Researcher: What surface does this minibinder cover on its target, the Sigma 54 modulation/S30EA-like ribosomal protein from Cereibacter?

Modeller: It lies across a face of beta strands and the neighbouring loops, mainly using its third helix. Every effect here is computed from predicted structures, and none is experimentally confirmed.

Researcher: The target sequence is: MRIQINTDDNIDGVDSLTSRFEAEIAEGLSRFSDQITAVEVHLSDENAGKGGSDDKRCLLEARPTGAAPVAVRHQAATSDEALKGAVQKMQRKLQSELGRRNNAKGSPSIRDMDPL

The starting binder is: SEEEEELEELQRIADKVRKVHRKFLKDRKKDGDGDEIAKKMKKDIKELRKLYKDVAKNRPKDPNVFTSLDYVGAYIEFLEWQYEDFLKKIKKAQ

Computed backbone of the complex, before any changes:
Amino acid sequence: MRIQINTDDNIDGVDSLTSRFEAEIAEGLSRFSDQITAVEVHLSDENAGKGGSDDKRCLLEARPTGAAPVAVRHQAATSDEALKGAVQKMQRKLQSELGRRNNAKGSPSIRDMDPL
Amino acid sequence: SEEEEELEELQRIADKVRKVHRKFLKDRKKDGDGDEIAKKMKKDIKELRKLYKDVAKNRPKDPNVFTSLDYVGAYIEFLEWQYEDFLKKIKKAQ
């Protein structure tokens, strides 16, 4: 499972922040790691508000092997909280999406399963 | 089938959403004119919203179509957040 983190701006000290966020994503999605080829994170890190506002924003994308990508959004007072909330939403979305594919698609005989 | 056509259209919209996002980030890095960047972003988001709405109003029932529509919608909403933040940023610099 490959993890890519993007921020809106180049911010000094971003290497330590990126490493912490990569670790949180890897841990939070670890049970799906065999079913996910890539995870991409987009963080909006605006310098507005000195706390107390929900102005940090996260878009988290995941690409299940052989399936359409999924995305979740979360906003919070800090980037850490925005990412944590997005990871929790992605856990639920992946569990639902992958469970649906195992059960609801038991016989795709009429559907076009040929990938190209 | 109707579902296959909807999935193909959503694939085209998803590709366009990602292109709009990359263009916005590239223009910001090139130190371009903030007002021109905002004008392009506003126009692109408006077009994406129209395309999204055209598919969404068909009330798709297929779960794969629904998942793809949800993906596109979530990404467009994120672009709208970035656009709003960018507007605040360029107005502060004036």

The first trial makes the binder swaps Glu4→Leu, Leu25→Phe and Tyr71→Arg. Glu4 has no lasting contact and Leu25 grazes target Asp8. Tyr71 hydrogen-bonds to target Glu61 and rests against it, Pro69, Val70 and Ala71. What happens?

Modeller: This variant is predicted to bind far more weakly. Phe25 reaches target Asp9. Arg71 pairs with target Glu61 but loses Val70 and sits near Arg63, so charge repulsion and poorer packing may both contribute.

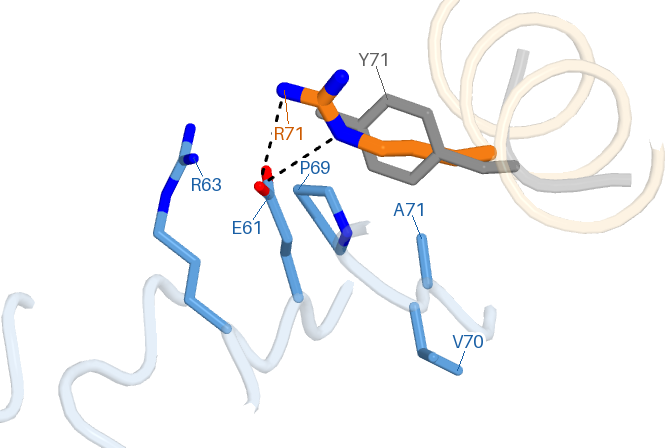
Tyr71→Arg is shown near target Glu61 and Arg63, with the old side chain gray, the new one orange and target residues blue. Throughout, dashed lines are the polar contacts of just the one model drawn; the text counts only contacts that most of the models share.

Researcher: What about Pro63→Leu, Phe78→Pro and Lys89→Leu? Pro63 leans on target Arg100, Phe78 covers target His42, Arg57, Cys58 and Leu59, and Lys89 pairs with target Asp9.

Modeller: They are expected to hurt badly, and no reliable pose emerges. Pro78 is the likeliest cause, since it removes a broad aromatic contact and disrupts helical hydrogen bonding.

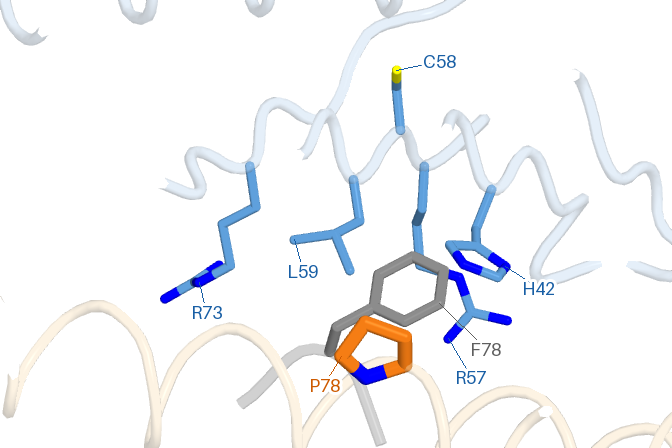
Phe78→Pro is shown with target His42, Arg57, Cys58 and Leu59.

Researcher: And Thr67→Val, Ser68→Pro and Tyr71→Asn? Thr67 hydrogen-bonds to target Glu97 and Arg100, Ser68 brushes target Ala68, and Tyr71 spans target Glu61 and Pro69 through Ala71.

Modeller: Predicted binding is much weaker, with no dependable placement of the binder. Losing the ring and putting proline in the helix could each be responsible.

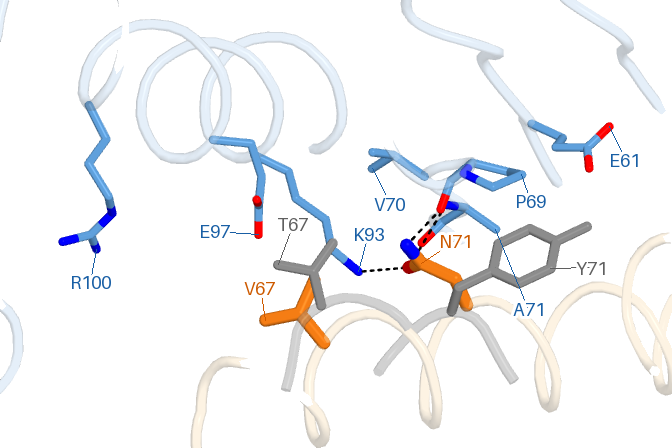
Tyr71→Asn and Thr67→Val are shown with target Glu61, Pro69, Glu97 and Arg100.

Researcher: Suppose we take Thr67→Arg and Lys89→Asn, replacing the hydrogen bonds to target Glu97 and Arg100 and the salt bridge to target Asp9.

Modeller: That is expected to hurt. Arg67 pairs with target Glu97, and Asn89 hydrogen-bonds to target Glu46. But Arg67 also approaches target Arg100, which binder Pro63 no longer packs against, so repulsion may offset the new pairing.

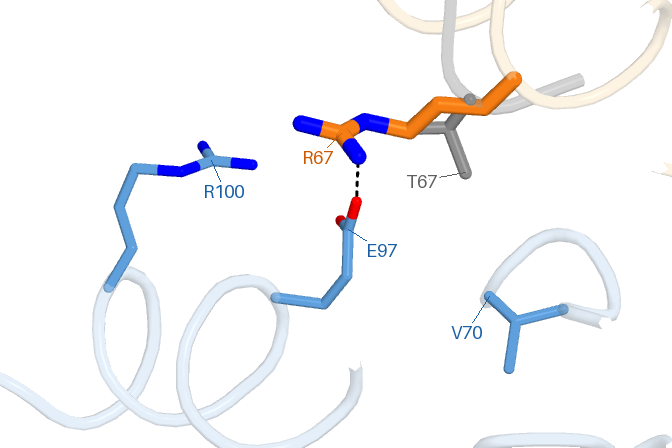
Thr67→Arg is shown beside target Glu97 and Arg100.

Researcher: How do Asp70→Glu and Asp85→Pro fare? Asp70 pairs with target Lys93. Asp85 pairs with target Arg57, hydrogen-bonds to Ser44 and lies against the like-charged Glu46.

Modeller: The design is predicted to bind much more weakly, and its pose shifts. Glu70 keeps target Lys93 but nears the acidic Glu97. Pro85 holds no stable contact, and probably distorts the helix as well.

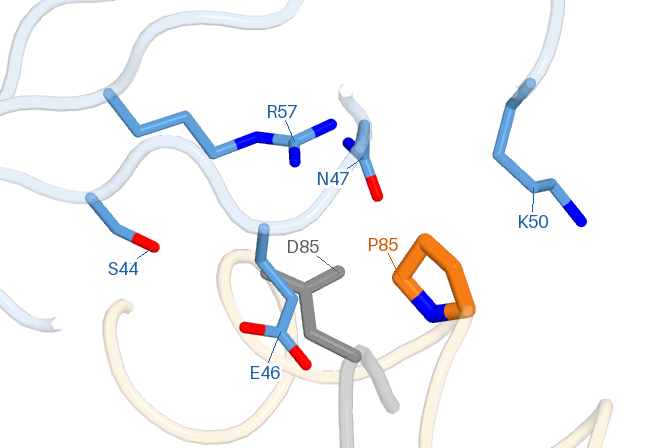
Asp85→Pro is shown with target Ser44, Glu46 and Arg57.

Researcher: Take Lys46→Ala and Ser68→Tyr. Binder Lys46, in the second helix, makes no regular contact, and Ser68 only skims target Ala68.

Modeller: These are expected to help, and both enter the working design. Tyr68 lies against target Ala68 and Pro69, and binder Thr67 now meets Ala68 too. Covering that nonpolar loop may be useful, though an indirect effect of binder Ala46 is also possible.

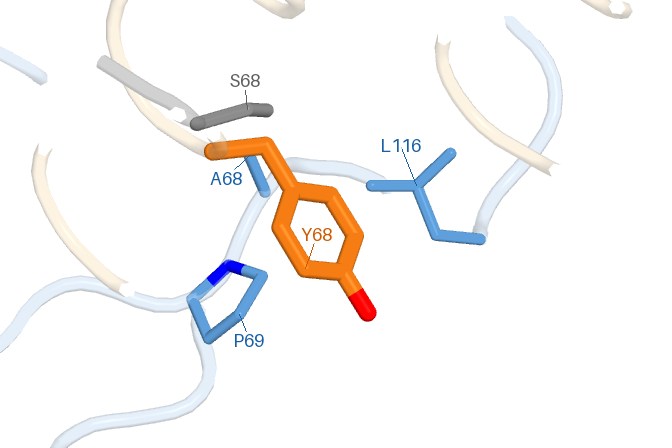
Ser68→Tyr is shown by target Ala68 and Pro69.

Researcher: From there, what of Thr67→Gly and Ala74→Glu? Thr67 now touches target Ala68 and hydrogen-bonds to Glu97, while Ala74 sits on target Ala71.

Modeller: The pair is predicted to bind more tightly and is carried forward. Gly67 makes only glancing contacts. Glu74 keeps target Ala71 and adds a salt bridge and a backbone hydrogen bond with target Arg73, while binder Glu77 loses its bridge to that arginine. Position 74 may be the better place for the acid.

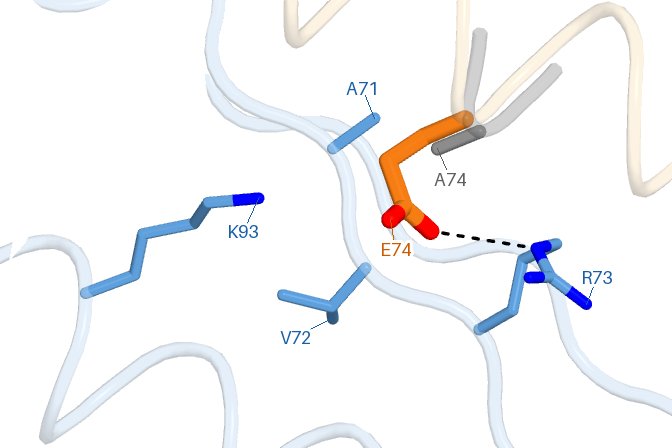
Ala74→Glu is shown with target Ala71, Val72 and Arg73.

Researcher: What do Trp81→Leu and Asp85→Val do? Trp81 lies across target Arg57, Arg73, His74 and Gln75. Asp85 touches target Glu46 and pairs with Arg57.

Modeller: They are expected to hurt severely. The binder adopts another pose, with Leu81 lacking a steady partner and Val85 against target Asp9. Losing both the broad ring and the charge beside target Arg57 probably unseats this end of the helix.

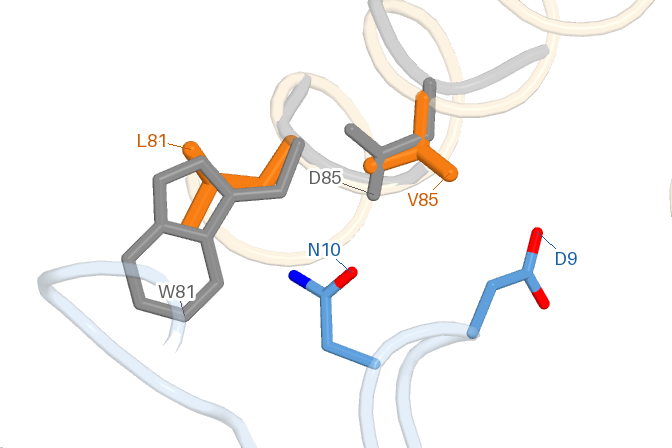
Trp81→Leu and Asp85→Val are shown near target Asp9 and Asn10, with the old binder laid onto the new pose.

Researcher: Consider Glu74→Lys, Glu77→Ala and Lys92→Tyr. Glu74 touches target Ala71 and bonds to Arg73, Glu77 rests on that arginine, and Lys92 grazes target Lys50.

Modeller: Weaker binding is predicted. Ala77 still touches target Arg73, and Tyr92 finds no partner. Lys74 gives up the bonds to Arg73 and comes near target Lys93, suggesting that this basic patch prefers an acid.

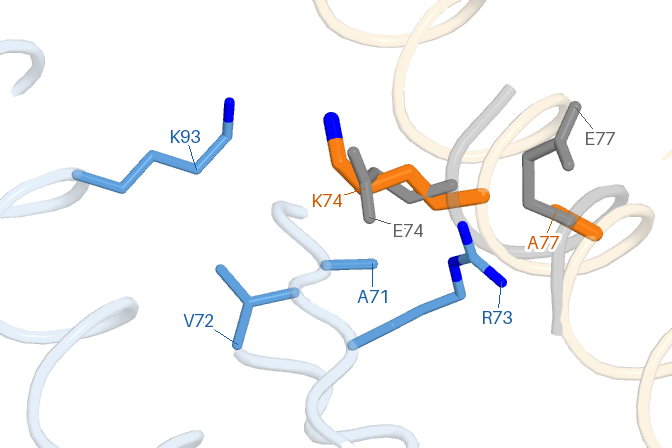
Glu74→Lys and Glu77→Ala are shown with target Ala71, Arg73 and Lys93.

Researcher: How about Tyr71→Leu, Glu77→Lys and Lys88→Val? Tyr71 has its hydrogen bond to target Glu61 and packing over Pro69 through Ala71. Glu77 leans on target Arg73, and Lys88 has no lasting contact.

Modeller: Together they are expected to hurt. Leu71 keeps some packing but loses target Val70 and the hydrogen bond, while Lys77 puts positive charge beside target Arg73. Either could outweigh a new salt bridge from binder Arg18 to target Glu61.

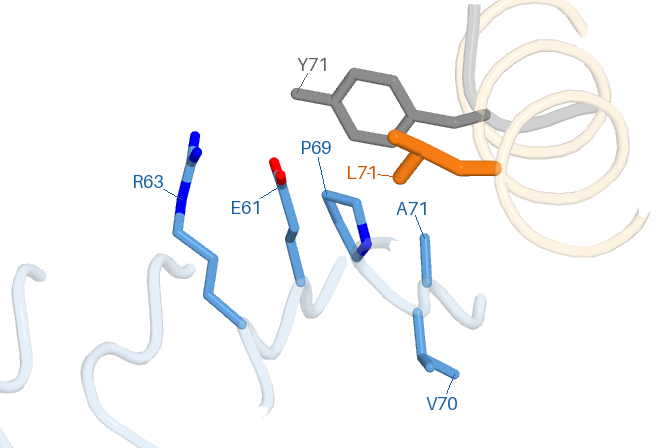
Tyr71→Leu is shown with target Glu61, Pro69, Val70 and Ala71.

Researcher: And Pro63→Lys with Tyr68→Ser? Pro63 touches target Arg100, and Tyr68 covers target Ala68 and Pro69.

Modeller: Predicted binding is about the same, and the working design stays. Lys63 sits near the like-charged target Arg100, and Ser68 hardly reaches the loop. The ring at 68 therefore looks dispensable here, which cautions against crediting it with the earlier gain.

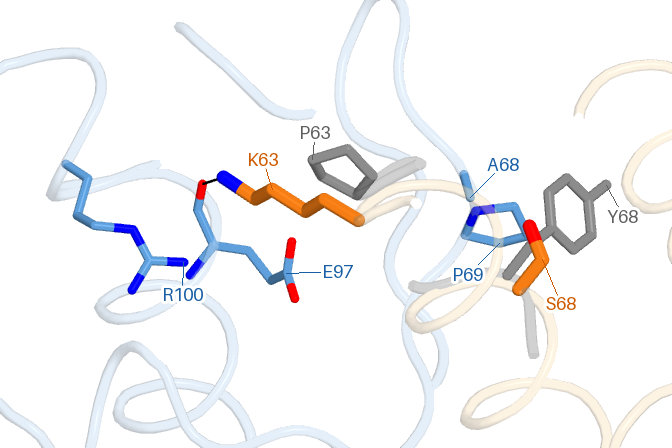
Pro63→Lys and Tyr68→Ser are shown with target Ala68, Pro69 and Arg100.

Researcher: What follows from Tyr71→Phe and Phe86→Arg? Tyr71 offers target Glu61 its hydroxyl and covers Pro69 through Ala71 with its ring. Phe86 just brushes target Glu46.

Modeller: This version is predicted to bind more weakly. Phe71 keeps the packing and Arg86 pairs with target Glu46, but the hydroxyl's bond is gone, and binder Glu74 and Tyr75 lose contacts. The hydroxyl may help seat the helix, although this trial does not isolate it.

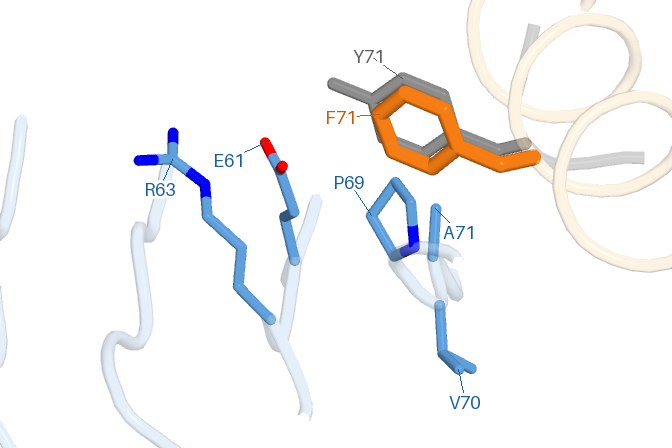
Tyr71→Phe is shown with target Glu61, Pro69, Val70 and Ala71.

Researcher: Now take Arg28→Gln and Tyr68→Trp. Arg28, in the first helix, pairs with target Asp8 and Glu46, and Tyr68 lies on target Ala68 and Pro69.

Modeller: Little change is expected, and neither swap is kept. Trp68 covers the same loop residues, while Gln28 loses both salt bridges. Those may be too exposed to water to contribute much.

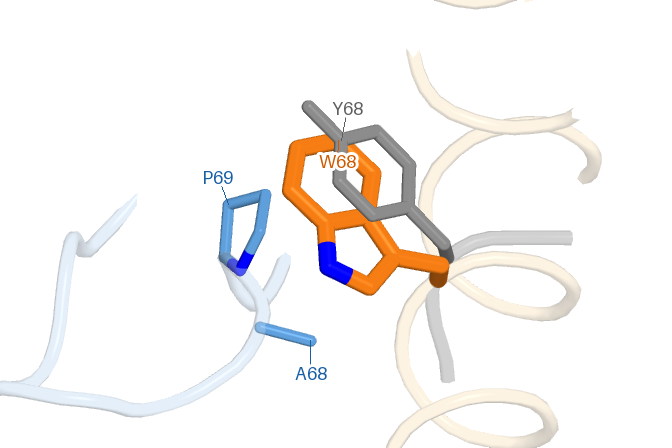
Tyr68→Trp is shown against target Ala68 and Pro69.

Researcher: What about Asn64→Met, Phe66→Leu and Glu77→Gly? Asn64 skims target Ala68, Phe66 has no stable contact, and Glu77 rests on target Arg73.

Modeller: Tighter binding is predicted, so all three join the working design. Met64 settles against target Ala67 and Ala68, plausibly a good match for a flexible nonpolar side chain. Leu66 stays out of contact and Gly77 scarcely meets target Arg73. Binder Glu74 gains packing on target Val72 and a hydrogen bond to the Arg73 backbone, perhaps because it has more room.

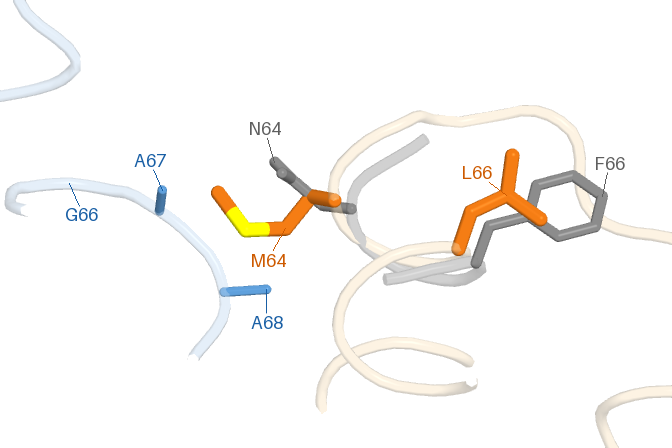
Asn64→Met and Phe66→Leu are shown near target Gly66, Ala67 and Ala68.

Researcher: How do Tyr75→His and Asp85→Asn compare? Tyr75 packs against target Leu59 and Glu61, while Asp85 lies by target Glu46 and pairs with Arg57.

Modeller: They are expected to hurt considerably. His75 keeps target Leu59 and hydrogen-bonds to Glu61, but Asn85 only grazes target Ala48 and Arg57. Asparagine is close to aspartate in shape, so the missing charge is a likely cause, possibly alongside the smaller ring at 75.

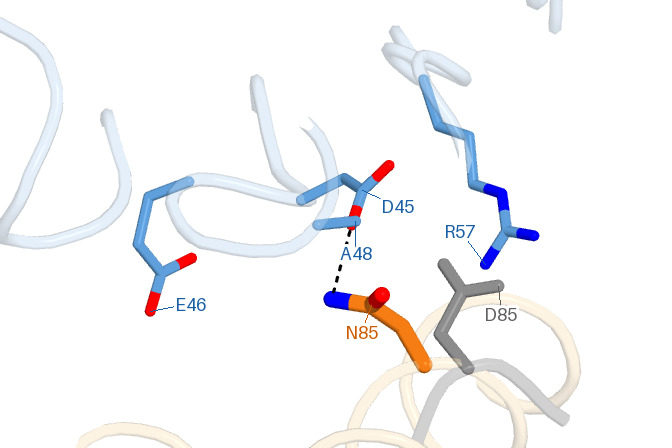
Asp85→Asn is shown with target Glu46, Ala48 and Arg57.

Researcher: And Tyr71→Ile with Lys88→Glu? Tyr71 still bonds to target Glu61 and covers Pro69 through Ala71, and Lys88 has no steady partner.

Modeller: The result is predicted to bind far more weakly. Glu88 merely brushes target Lys50. Ile71 loses target Val70 and the hydrogen bond, and binder Tyr68 slips off target Ala68. A short, branched side chain probably cannot reproduce tyrosine's reach.

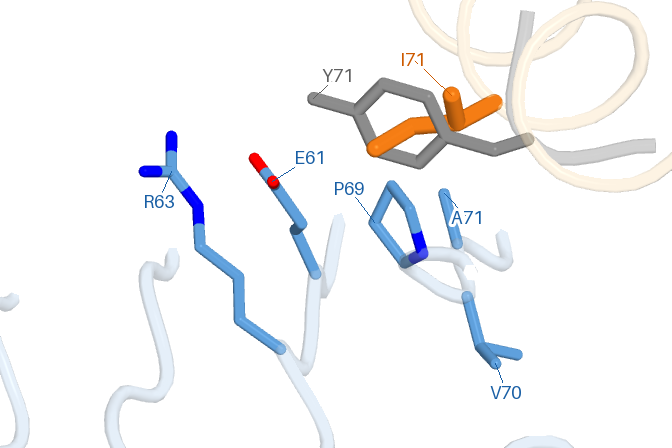
Tyr71→Ile is shown with target Glu61, Pro69, Val70 and Ala71.

Researcher: Which design comes out best overall?

Modeller: It is the one carrying Lys46→Ala, Asn64→Met, Phe66→Leu, Thr67→Gly, Ser68→Tyr, Ala74→Glu and Glu77→Gly. It has a confidently modelled interface and is predicted to bind far more tightly than the start.

Its sequence is: SEEEEELEELQRIADKVRKVHRKFLKDRKKDGDGDEIAKKMKKDIAELRKLYKDVAKNRPKDPMVLGYLDYVGEYIGFLEWQYEDFLKKIKKAQ

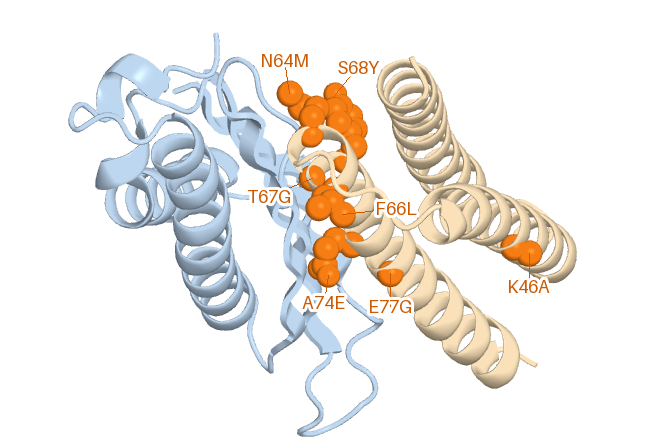
The final complex is shown with the target pale blue, the binder pale orange and the side chains that differ from the start as orange spheres.

Researcher: So what does this target want from a binder?

Modeller: Every trial combines swaps, so individual roles are inferred. The predictions favor a row of aromatics on the binder's third helix: Tyr71 bonding to target Glu61 and covering Pro69 through Ala71, Tyr75 and Phe78 over target Leu59, and Trp81 across target Arg57 and Arg73. Around these, they favor acids facing basic residues, with binder Glu74 at target Arg73, Asp85 at Arg57 and Asp70 at Lys93.

Nonpolar Met64 appears to suit the target's alanine-rich loop, binder positions 67 and 77 can be small, and 68 tolerates several sizes. The predictions disfavor new prolines within this helix, replacing Tyr71, shrinking the central aromatics, removing the charge at 85, and placing positive side chains at 67, 71, 74 or 77, close to the target's own arginines and lysines.